A proline, in a loop that runs between two helices, marked the binding site on this bacterial VapC family toxin from a type II toxin-antitoxin system. The binder was a nanobody of 117 residues.

Target sequence: MNILLDTHIILWSAAEEERISKRAIIEIESPANTLWYSPVSVWEILVLAEKGRIQIGPLHEKAVREMFKKLPLKEAALNTEVAVQSRLIDLPHQDPADRFLAATAVVYGFTMLTADKRILEARSFSTMPAVD

Starting nanobody: QVQLQESGGGLVQAGGSLRLSCKASGITSKKFVMTWYRQAPGKERELVALILAFGVTHTVDSVKGRFTISRDNVQNTVYLEMNNLKPEDTAVYYCNAQSMLGPENYWGQGTQVTVSS

Predicted structure:
């Protein structure tokens, strides 16, 4: 299975894995699964660090690059189809990052791992809960 | 109860070495951004080195190549190896633990490092 991690799940995997359910950890650690991230999550983490909402030290770019180097995640490249789908996808809220992540899952045929109940309730693409 | 306990400070001649220790209790230090700060008399507290929850380190330019931060997860302890010490390194050194994702922020009491010429 190809699993796209949302931004908060990436952060939890790096620093607070106890927030992720045992069931989701089994899927994350399964050798049958491939884990993916979007460059939009890289951008989101940098924005959060700039705003002081997460603490990753004074060299934000270095910290983020090293975090993704250490995590067993493959990059799902941002492309035209993802950008188009981000405007078309049926989601209940307008957060651009969530729309780009959901659109990435649609275009690549990935299952999105998330704790966001509103994304989990969407019927337009495959999702998996990160929390019980 | 969270406690950060620094040790390993003292008086050393220029060119010498010291290893500072920060023993954490009440938290798991690998889940925190662990930072060494220092404060010289009459100056503001400044960052020296840090180690992130995922193990990436940063050391400021003034001590790069001379100081190394590391963590022992078994002992729940963070170290600052200080080599080729200079009189300008004289300060009180503080250990800080800051949650990456939450509000928790803890300080130790500090340990004095004095480098004589």
């Amino acid at each position: 299975m190809n699993i796209l991690l949302d931004t908060h799940i990436i952060l939890w995997s790096a620093a607070e894995e106890e927030r992720i359910s045992k069931r989701a950890i089994i899927e994350i650690e399964s050798p049958a699964n491939t884990l993916w991230y979007s460059p939009v999550s890289v951008w989101e983490i940098l924005v959060l660090a700039e705003k002081g909402r997460i603490q990753i030290g004074p060299l934000h770019e270095k910290a983020v690059r090293e975090m993704f180097k250490k995590l067993p995640l493959k990059e799902a490249a941002l492309n035209t189809e993802v950008a188009v789908q981000s405007r078309l996808i049926d989601l209940p809220h307008q957060d651009p990052a969530d729309r780009f992540l959901a659109a990435t899952a649609v275009v690549y045929g990935f299952t999105m791992l998330t704790a966001d109940k509103r994304i989990l309730e969407a019927r337009s693409f495959s999702t998996m809960p990160a929390v019980d | 109860q969270v406690q950060l306990q620094e040790s390993g400070g003292g008086l050393v001649q220029a060119g010498g070495s010291l290893r500072l220790s920060c023993k954490a209790s009440g938290i798991t230090s690998k889940k925190f951004v662990m930072t060494w700060y220092r404060q010289a008399p009459g100056k503001e507290r400044e960052l020296v080195a840090l180690i992130l929850a995922f193990g990436v380190t940063h050391t400021v330019d003034s001590v790069k190549g001379r100081f190394t931060i590391s963590r022992d997860n078994v002992q729940n302890t963070v170290y600052l190896e200080m080599n080729n010490l200079k009189p300008e390194d004289t300060a009180v050194y503080y250990c800080n633990a800051q949650s990456m994702l939450g509000p928790e922020n803890y300080w130790g009491q500090g340990t004095q490092v004095t480098v004589s010429s």

All structures and binding effects described here were computed, not measured. Residues are numbered sequentially along each chain, without an antibody numbering scheme.

At the start, the nanobody's CDR2 lay against the target's I56 to L59 loop and the helix bearing A63 and M67. CDR3 reached the target's L11, I54 and Q55, and CDR1 met its E18. Each round altered the best design so far, called the template.

## Round 1: K31R

In CDR1, K31 formed a salt bridge with the target's E18. With K31R the design ranked about the same, and the template was kept. Arginine bridged to both E16 and E18 on the target, but the extra pairing brought no evident gain, perhaps because water competes well for surface charges.

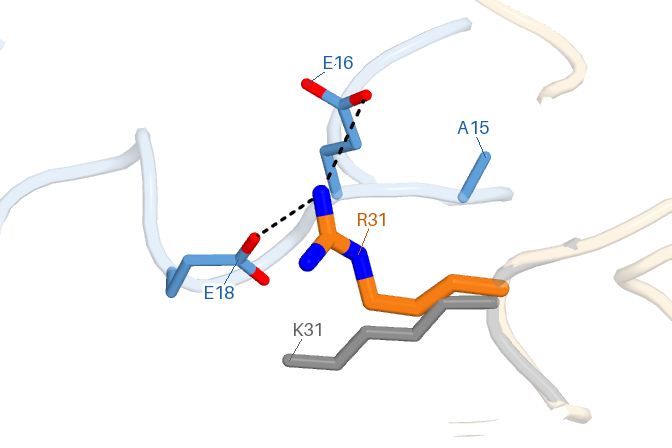
K31R near the target's A15, E16 and E18, with the old side chain gray, the new one orange and target residues blue. Dashes in these pictures mark polar contacts in a single prediction; some don't hold up in repeat predictions, and the text doesn't count them.

## Round 2: F54G

F54G removed the CDR2 ring that rested against the target's A63 and M67. The design ranked far worse and could no longer be placed reliably on the toxin. Glycine would leave that nonpolar patch uncovered and loosen the loop, and either effect could have contributed.

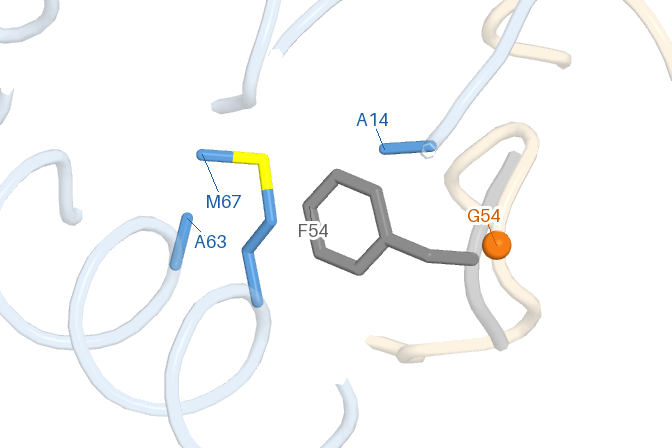
F54G with the target's A14, A63 and M67.

## Round 3: N105S

N105, in CDR3, had no lasting contact with the toxin. N105S left the ranking essentially where it was and was not adopted. Serine made no consistent contact either, so this exchange of small polar residues probably fell outside the interface.

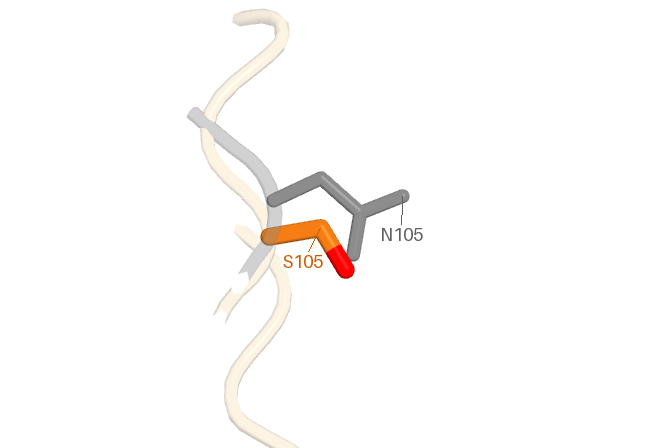
N105S, with no target residue near enough to draw.

## Round 4: A53V and L101F

A53V enlarged a CDR2 residue that grazed the target's A14 and A15, while L101F replaced a CDR3 leucine lying against its L11, E16 and I54. The pair ranked far worse, and no dependable binding arrangement emerged. Both changes added bulk, so crowding was plausible, but neither could be blamed individually.

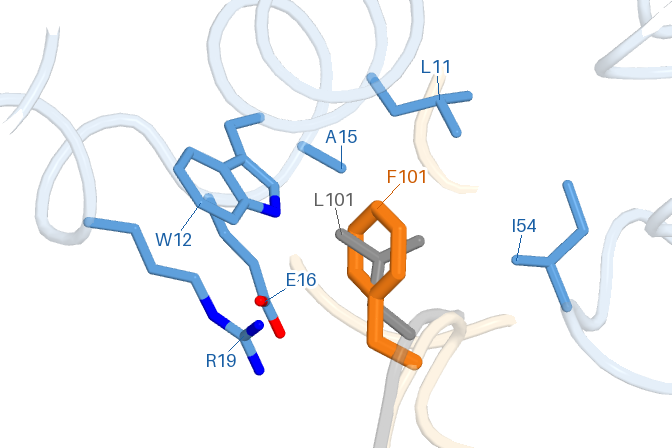
L101F amid the target's L11, W12, A15, E16, R19 and I54.

## Round 5: K31R and F54W

K31R returned at the salt bridge to the target's E18, now with F54W at the ring covering its A63 and M67. The modelled interface improved, and this design became the template.

R31 kept the bridge. W54 held the old contacts, extended to the target's A14 and I56, and hydrogen-bonded to the backbone of A63, while its own backbone bonded to the target's K70. Since K31R alone had made little difference, tryptophan was the likely source of the gain. Its indole offers a broader nonpolar face than phenylalanine, along with an NH donor.

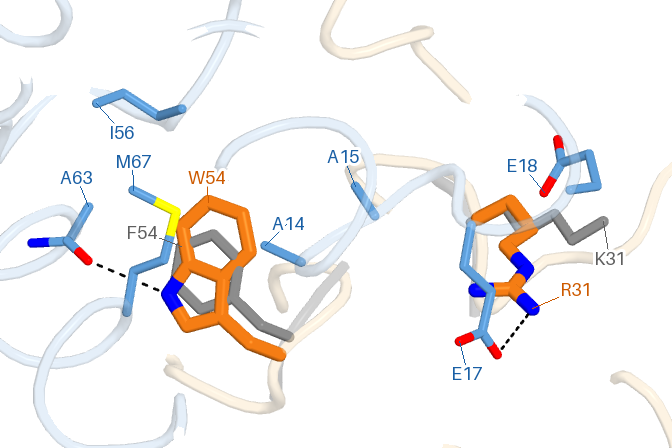
F54W and K31R with the target's A14, A15, E17, E18, I56, A63 and M67.

## Round 6: W54Y and G102F

W54Y replaced the indole spanning the target's A14, I56, A63 and M67, and G102F put a ring on a CDR3 glycine that had no regular target contact. This combination ranked far worse, with the nanobody's position left uncertain. Tyrosine may have fitted the patch poorly, or CDR3 may have needed glycine's flexibility; the round could not separate the two.

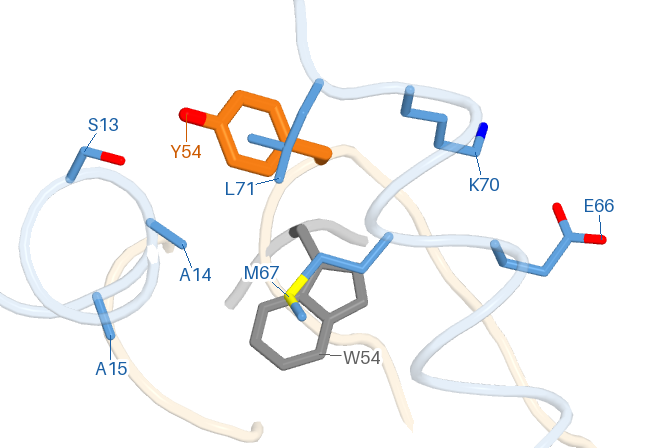
W54Y with the target's S13, A14, A15, E66, M67, K70 and L71.

## Round 7: R31F

R31F exchanged the arginine paired with the target's E18 for an aromatic residue. The modelled interface deteriorated. Phenylalanine leaned against E18 without a salt bridge, and the backbone bond from the nanobody's W54 to the target's K70 disappeared. A nonpolar ring was presumably a poor neighbor for a carboxylate.

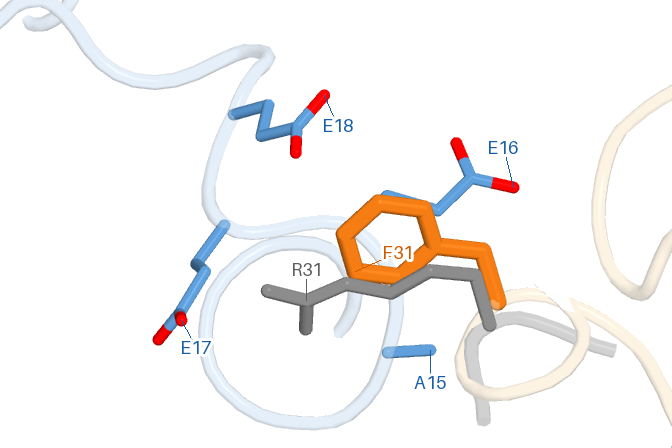
R31F beside the target's A15, E16, E17 and E18.

## Round 8: R31M

The same arginine, still bridged to the target's E18, became a flexible, uncharged residue in R31M. The design ranked worse than the template. Methionine touched the target's E16 and E18, and W54's bond to the target's K70 was again absent. Flexibility apparently could not make up for the lack of a good polar partner for the glutamates.

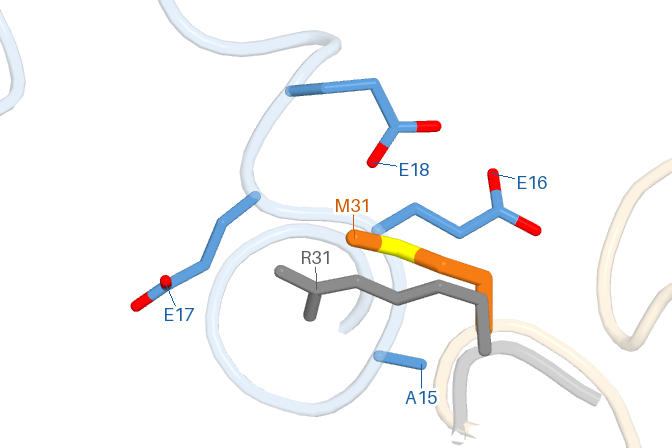
R31M alongside the target's A15, E16, E17 and E18.

## Round 9: R31N

R31N put a short amide in place of the arginine that paired with the target's E18. The ranking hardly moved, and R31 stayed. Asparagine contacted the target's E16 and hydrogen-bonded to E18. Taken with lysine, arginine and the two nonpolar variants, this suggested that the position needed a hydrogen-bond donor more than a positive charge.

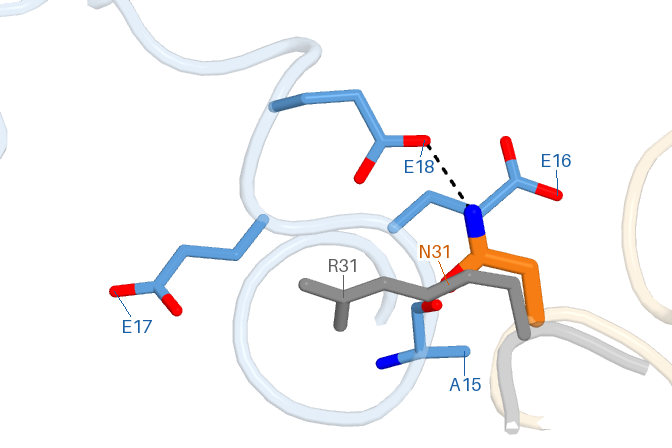
R31N near the target's A15, E16, E17 and E18.

## Round 10: T57N

T57, in CDR2, hydrogen-bonded through its backbone to the target's K62. With T57N the modelled interface deteriorated. That bond survived, so the contacts did not explain the loss. Threonine's branched side chain favors an extended backbone and may have helped hold the strand in shape.

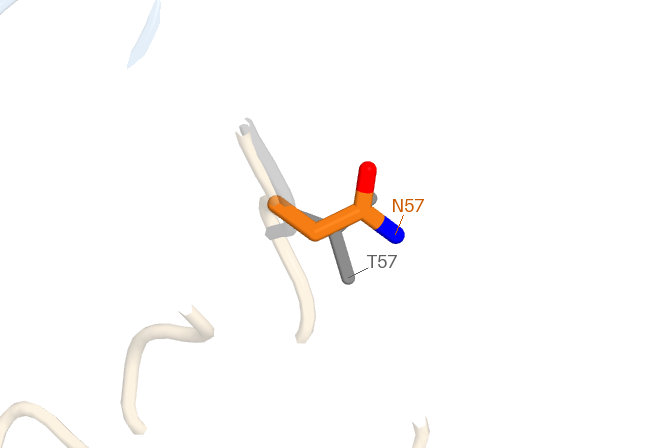
T57N, with no target residue close enough to show.

## Round 11: T57H

T57H placed an imidazole on the residue whose backbone met the target's K62. It ranked worse. The bond persisted, and the nanobody even gained a salt bridge from R31 to the target's E16 and a contact from L50 to its P58. These additions left the decline unexplained, though a role for threonine within the nanobody remained plausible.

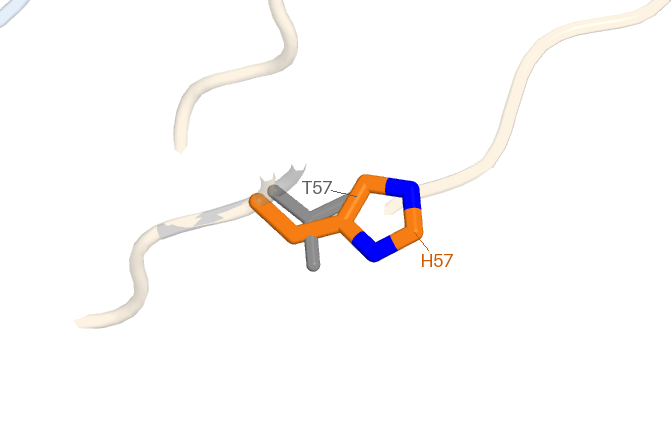
T57H, with no target residue within drawing range.

## Round 12: Q98R and S99V

In CDR3, Q98R altered a residue lying against the target's Q55, and S99V one that only brushed its E16 and Q55. Together they ranked worse. The new side chains kept much the same contacts, but the nanobody's L101 lost touch with the target's E16, and W54 lost its bond to K70. CDR3 may have shifted, through either change or both.

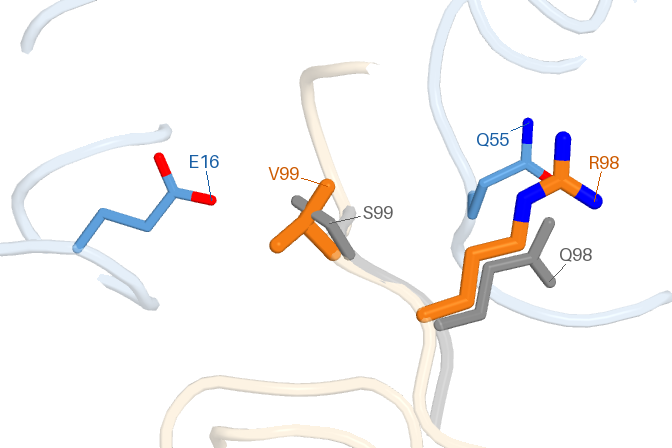
Q98R and S99V with the target's E16 and Q55.

## Round 13: L101W

L101W enlarged the leucine seated against the target's L11, E16 and I54. The modelled interface deteriorated. Tryptophan contacted the target's H8, L11 and I54 and hydrogen-bonded to E16, while W54's bond to the target's K70 was lost. Fitting so large a ring may have nudged the nanobody out of its preferred position.

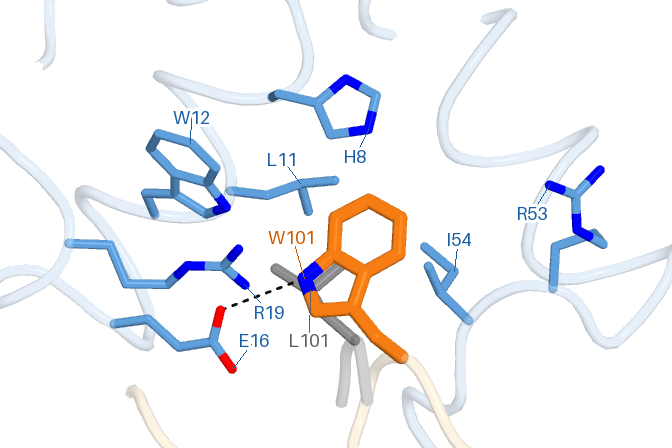
L101W among the target's H8, L11, W12, E16, R19, R53 and I54.

## Round 14: T57Y

T57Y brought a large aromatic side chain to the threonine whose backbone bonded to the target's K62. The result ranked far worse. Tyrosine only skimmed K62, and the bond was gone. The nanobody's L50 gained contact with the target's P58, but M100 lost contact with its L11. All the replacements at this position lacked threonine's branching, and the bulkiest seemed to disturb the backbone contact as well.

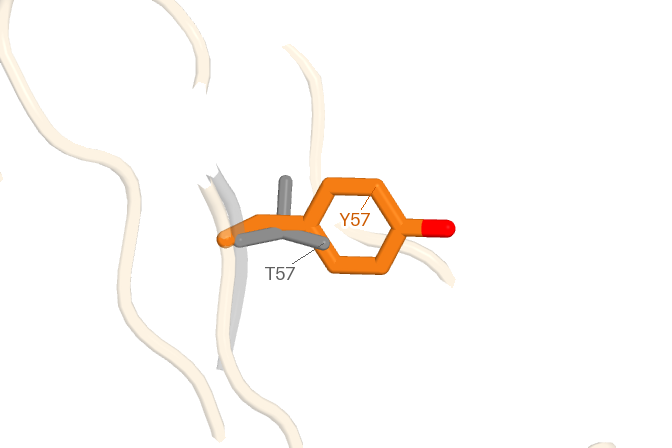
T57Y, with no target residue near enough to appear.

## Round 15: V56S

The nanobody's V56, in CDR2, rested against the target's E66 in the template. V56S ranked better and was carried forward. Serine kept the contact and added a hydrogen bond to E66, probably suiting the carboxylate better than valine's methyl groups had. W54's backbone bond to the target's K70 vanished here too, so its loss was unlikely to explain the earlier declines by itself.

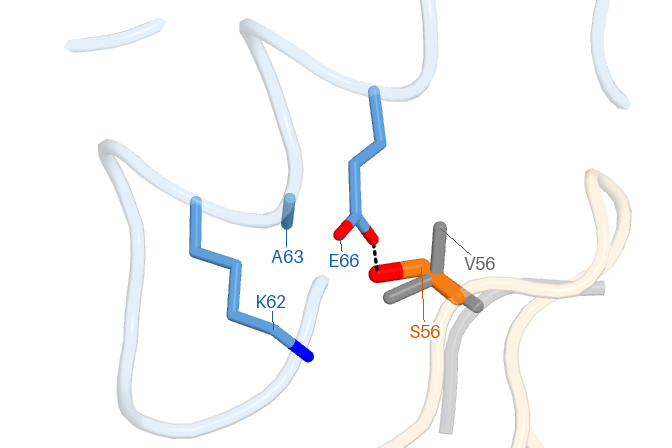
V56S with the target's K62, A63 and E66.

## Round 16: H58Q

H58Q altered the CDR2 histidine lying against the target's P58 and L59. The modelled interface improved, making this the new template. Glutamine hydrogen-bonded to the backbone of the target's I56 and L59 and contacted its G57 and L59, while the nanobody's framework L47 regained contact with the target's P58. A flexible amide, able to both donate and accept, probably matched the loop's exposed backbone better than a rigid ring.

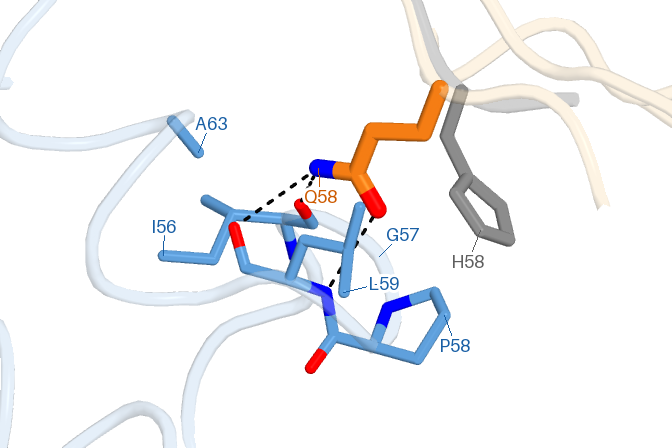
H58Q with the target's I56, G57, P58, L59 and A63.

## Round 17: L52I and W54K

L52I reshaped a CDR2 leucine touching the target's I56 and A63. Alongside it, W54K replaced the indole that now covered the target's A14, I56, A63, E66 and M67 and bonded to the A63 backbone. The design ranked far worse.

Isoleucine retained only the target's I56. Lysine touched only its A14, with a backbone bond to K70, and the nanobody's M100 lost contact with the target's L11. Uncovering the nonpolar patch was the likely cause, although the share of each change was unknown.

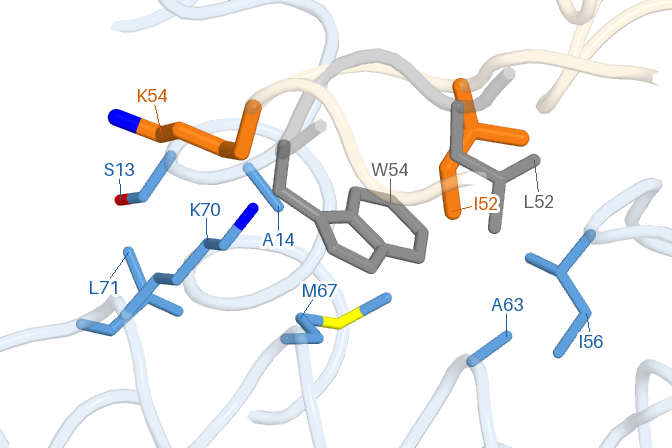
W54K and L52I with the target's S13, A14, I56, A63, M67, K70 and L71.

## Round 18: L101Q

L101Q made a polar residue of the leucine contacting the target's L11, E16 and I54. There was no appreciable shift in rank, and leucine was retained. Glutamine kept only the I54 contact, and the nanobody's L47 came away from the target's P58. Considering the tryptophan result, modest size may have mattered more here than nonpolar character.

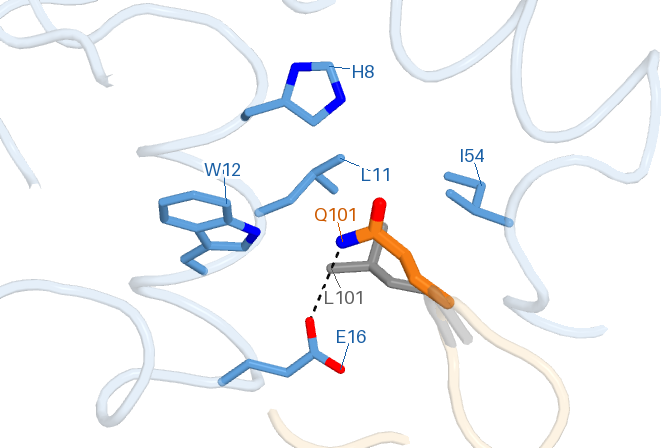
L101Q among the target's H8, L11, W12, E16 and I54.

## The resulting nanobody

The best design was the round 16 template, carrying K31R, F54W, V56S and H58Q. It ranked far better than the start, and its interface was predicted with confidence.

Final nanobody: QVQLQESGGGLVQAGGSLRLSCKASGITSKRFVMTWYRQAPGKERELVALILAWGSTQTVDSVKGRFTISRDNVQNTVYLEMNNLKPEDTAVYYCNAQSMLGPENYWGQGTQVTVSS

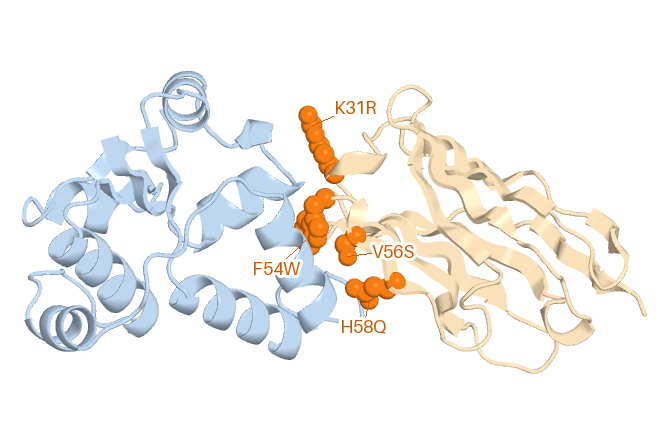
The final complex, with the target pale blue, the nanobody pale orange and the side chains that differ from the start as orange spheres.

## What the target wanted

The predictions favored a CDR2 with a nonpolar center and polar edges. At nanobody position 54, tryptophan best covered the target patch of A14, I56, A63 and M67, with L52 beside it. Serine at nanobody position 56 suited the target's E66, glutamine at 58 suited the loop backbone, and threonine was preferred at 57. Position 31 favored a donor for the target's E18, whether lysine, arginine or asparagine.

In CDR3, M100 contacted the target's L11, A15 and I56 and paired backbone to backbone with its Q55, though that residue was never varied. Nanobody position 101 accepted leucine or glutamine.

The predictions disfavored removing the ring at nanobody position 54, nonpolar residues at 31, replacing T57, and tryptophan at 101. Extra contacts alone did not ensure a gain: the modelled improvements came with side chains that fitted the surface and offered hydrogen bonds to the target's backbone or to a nearby carboxylate.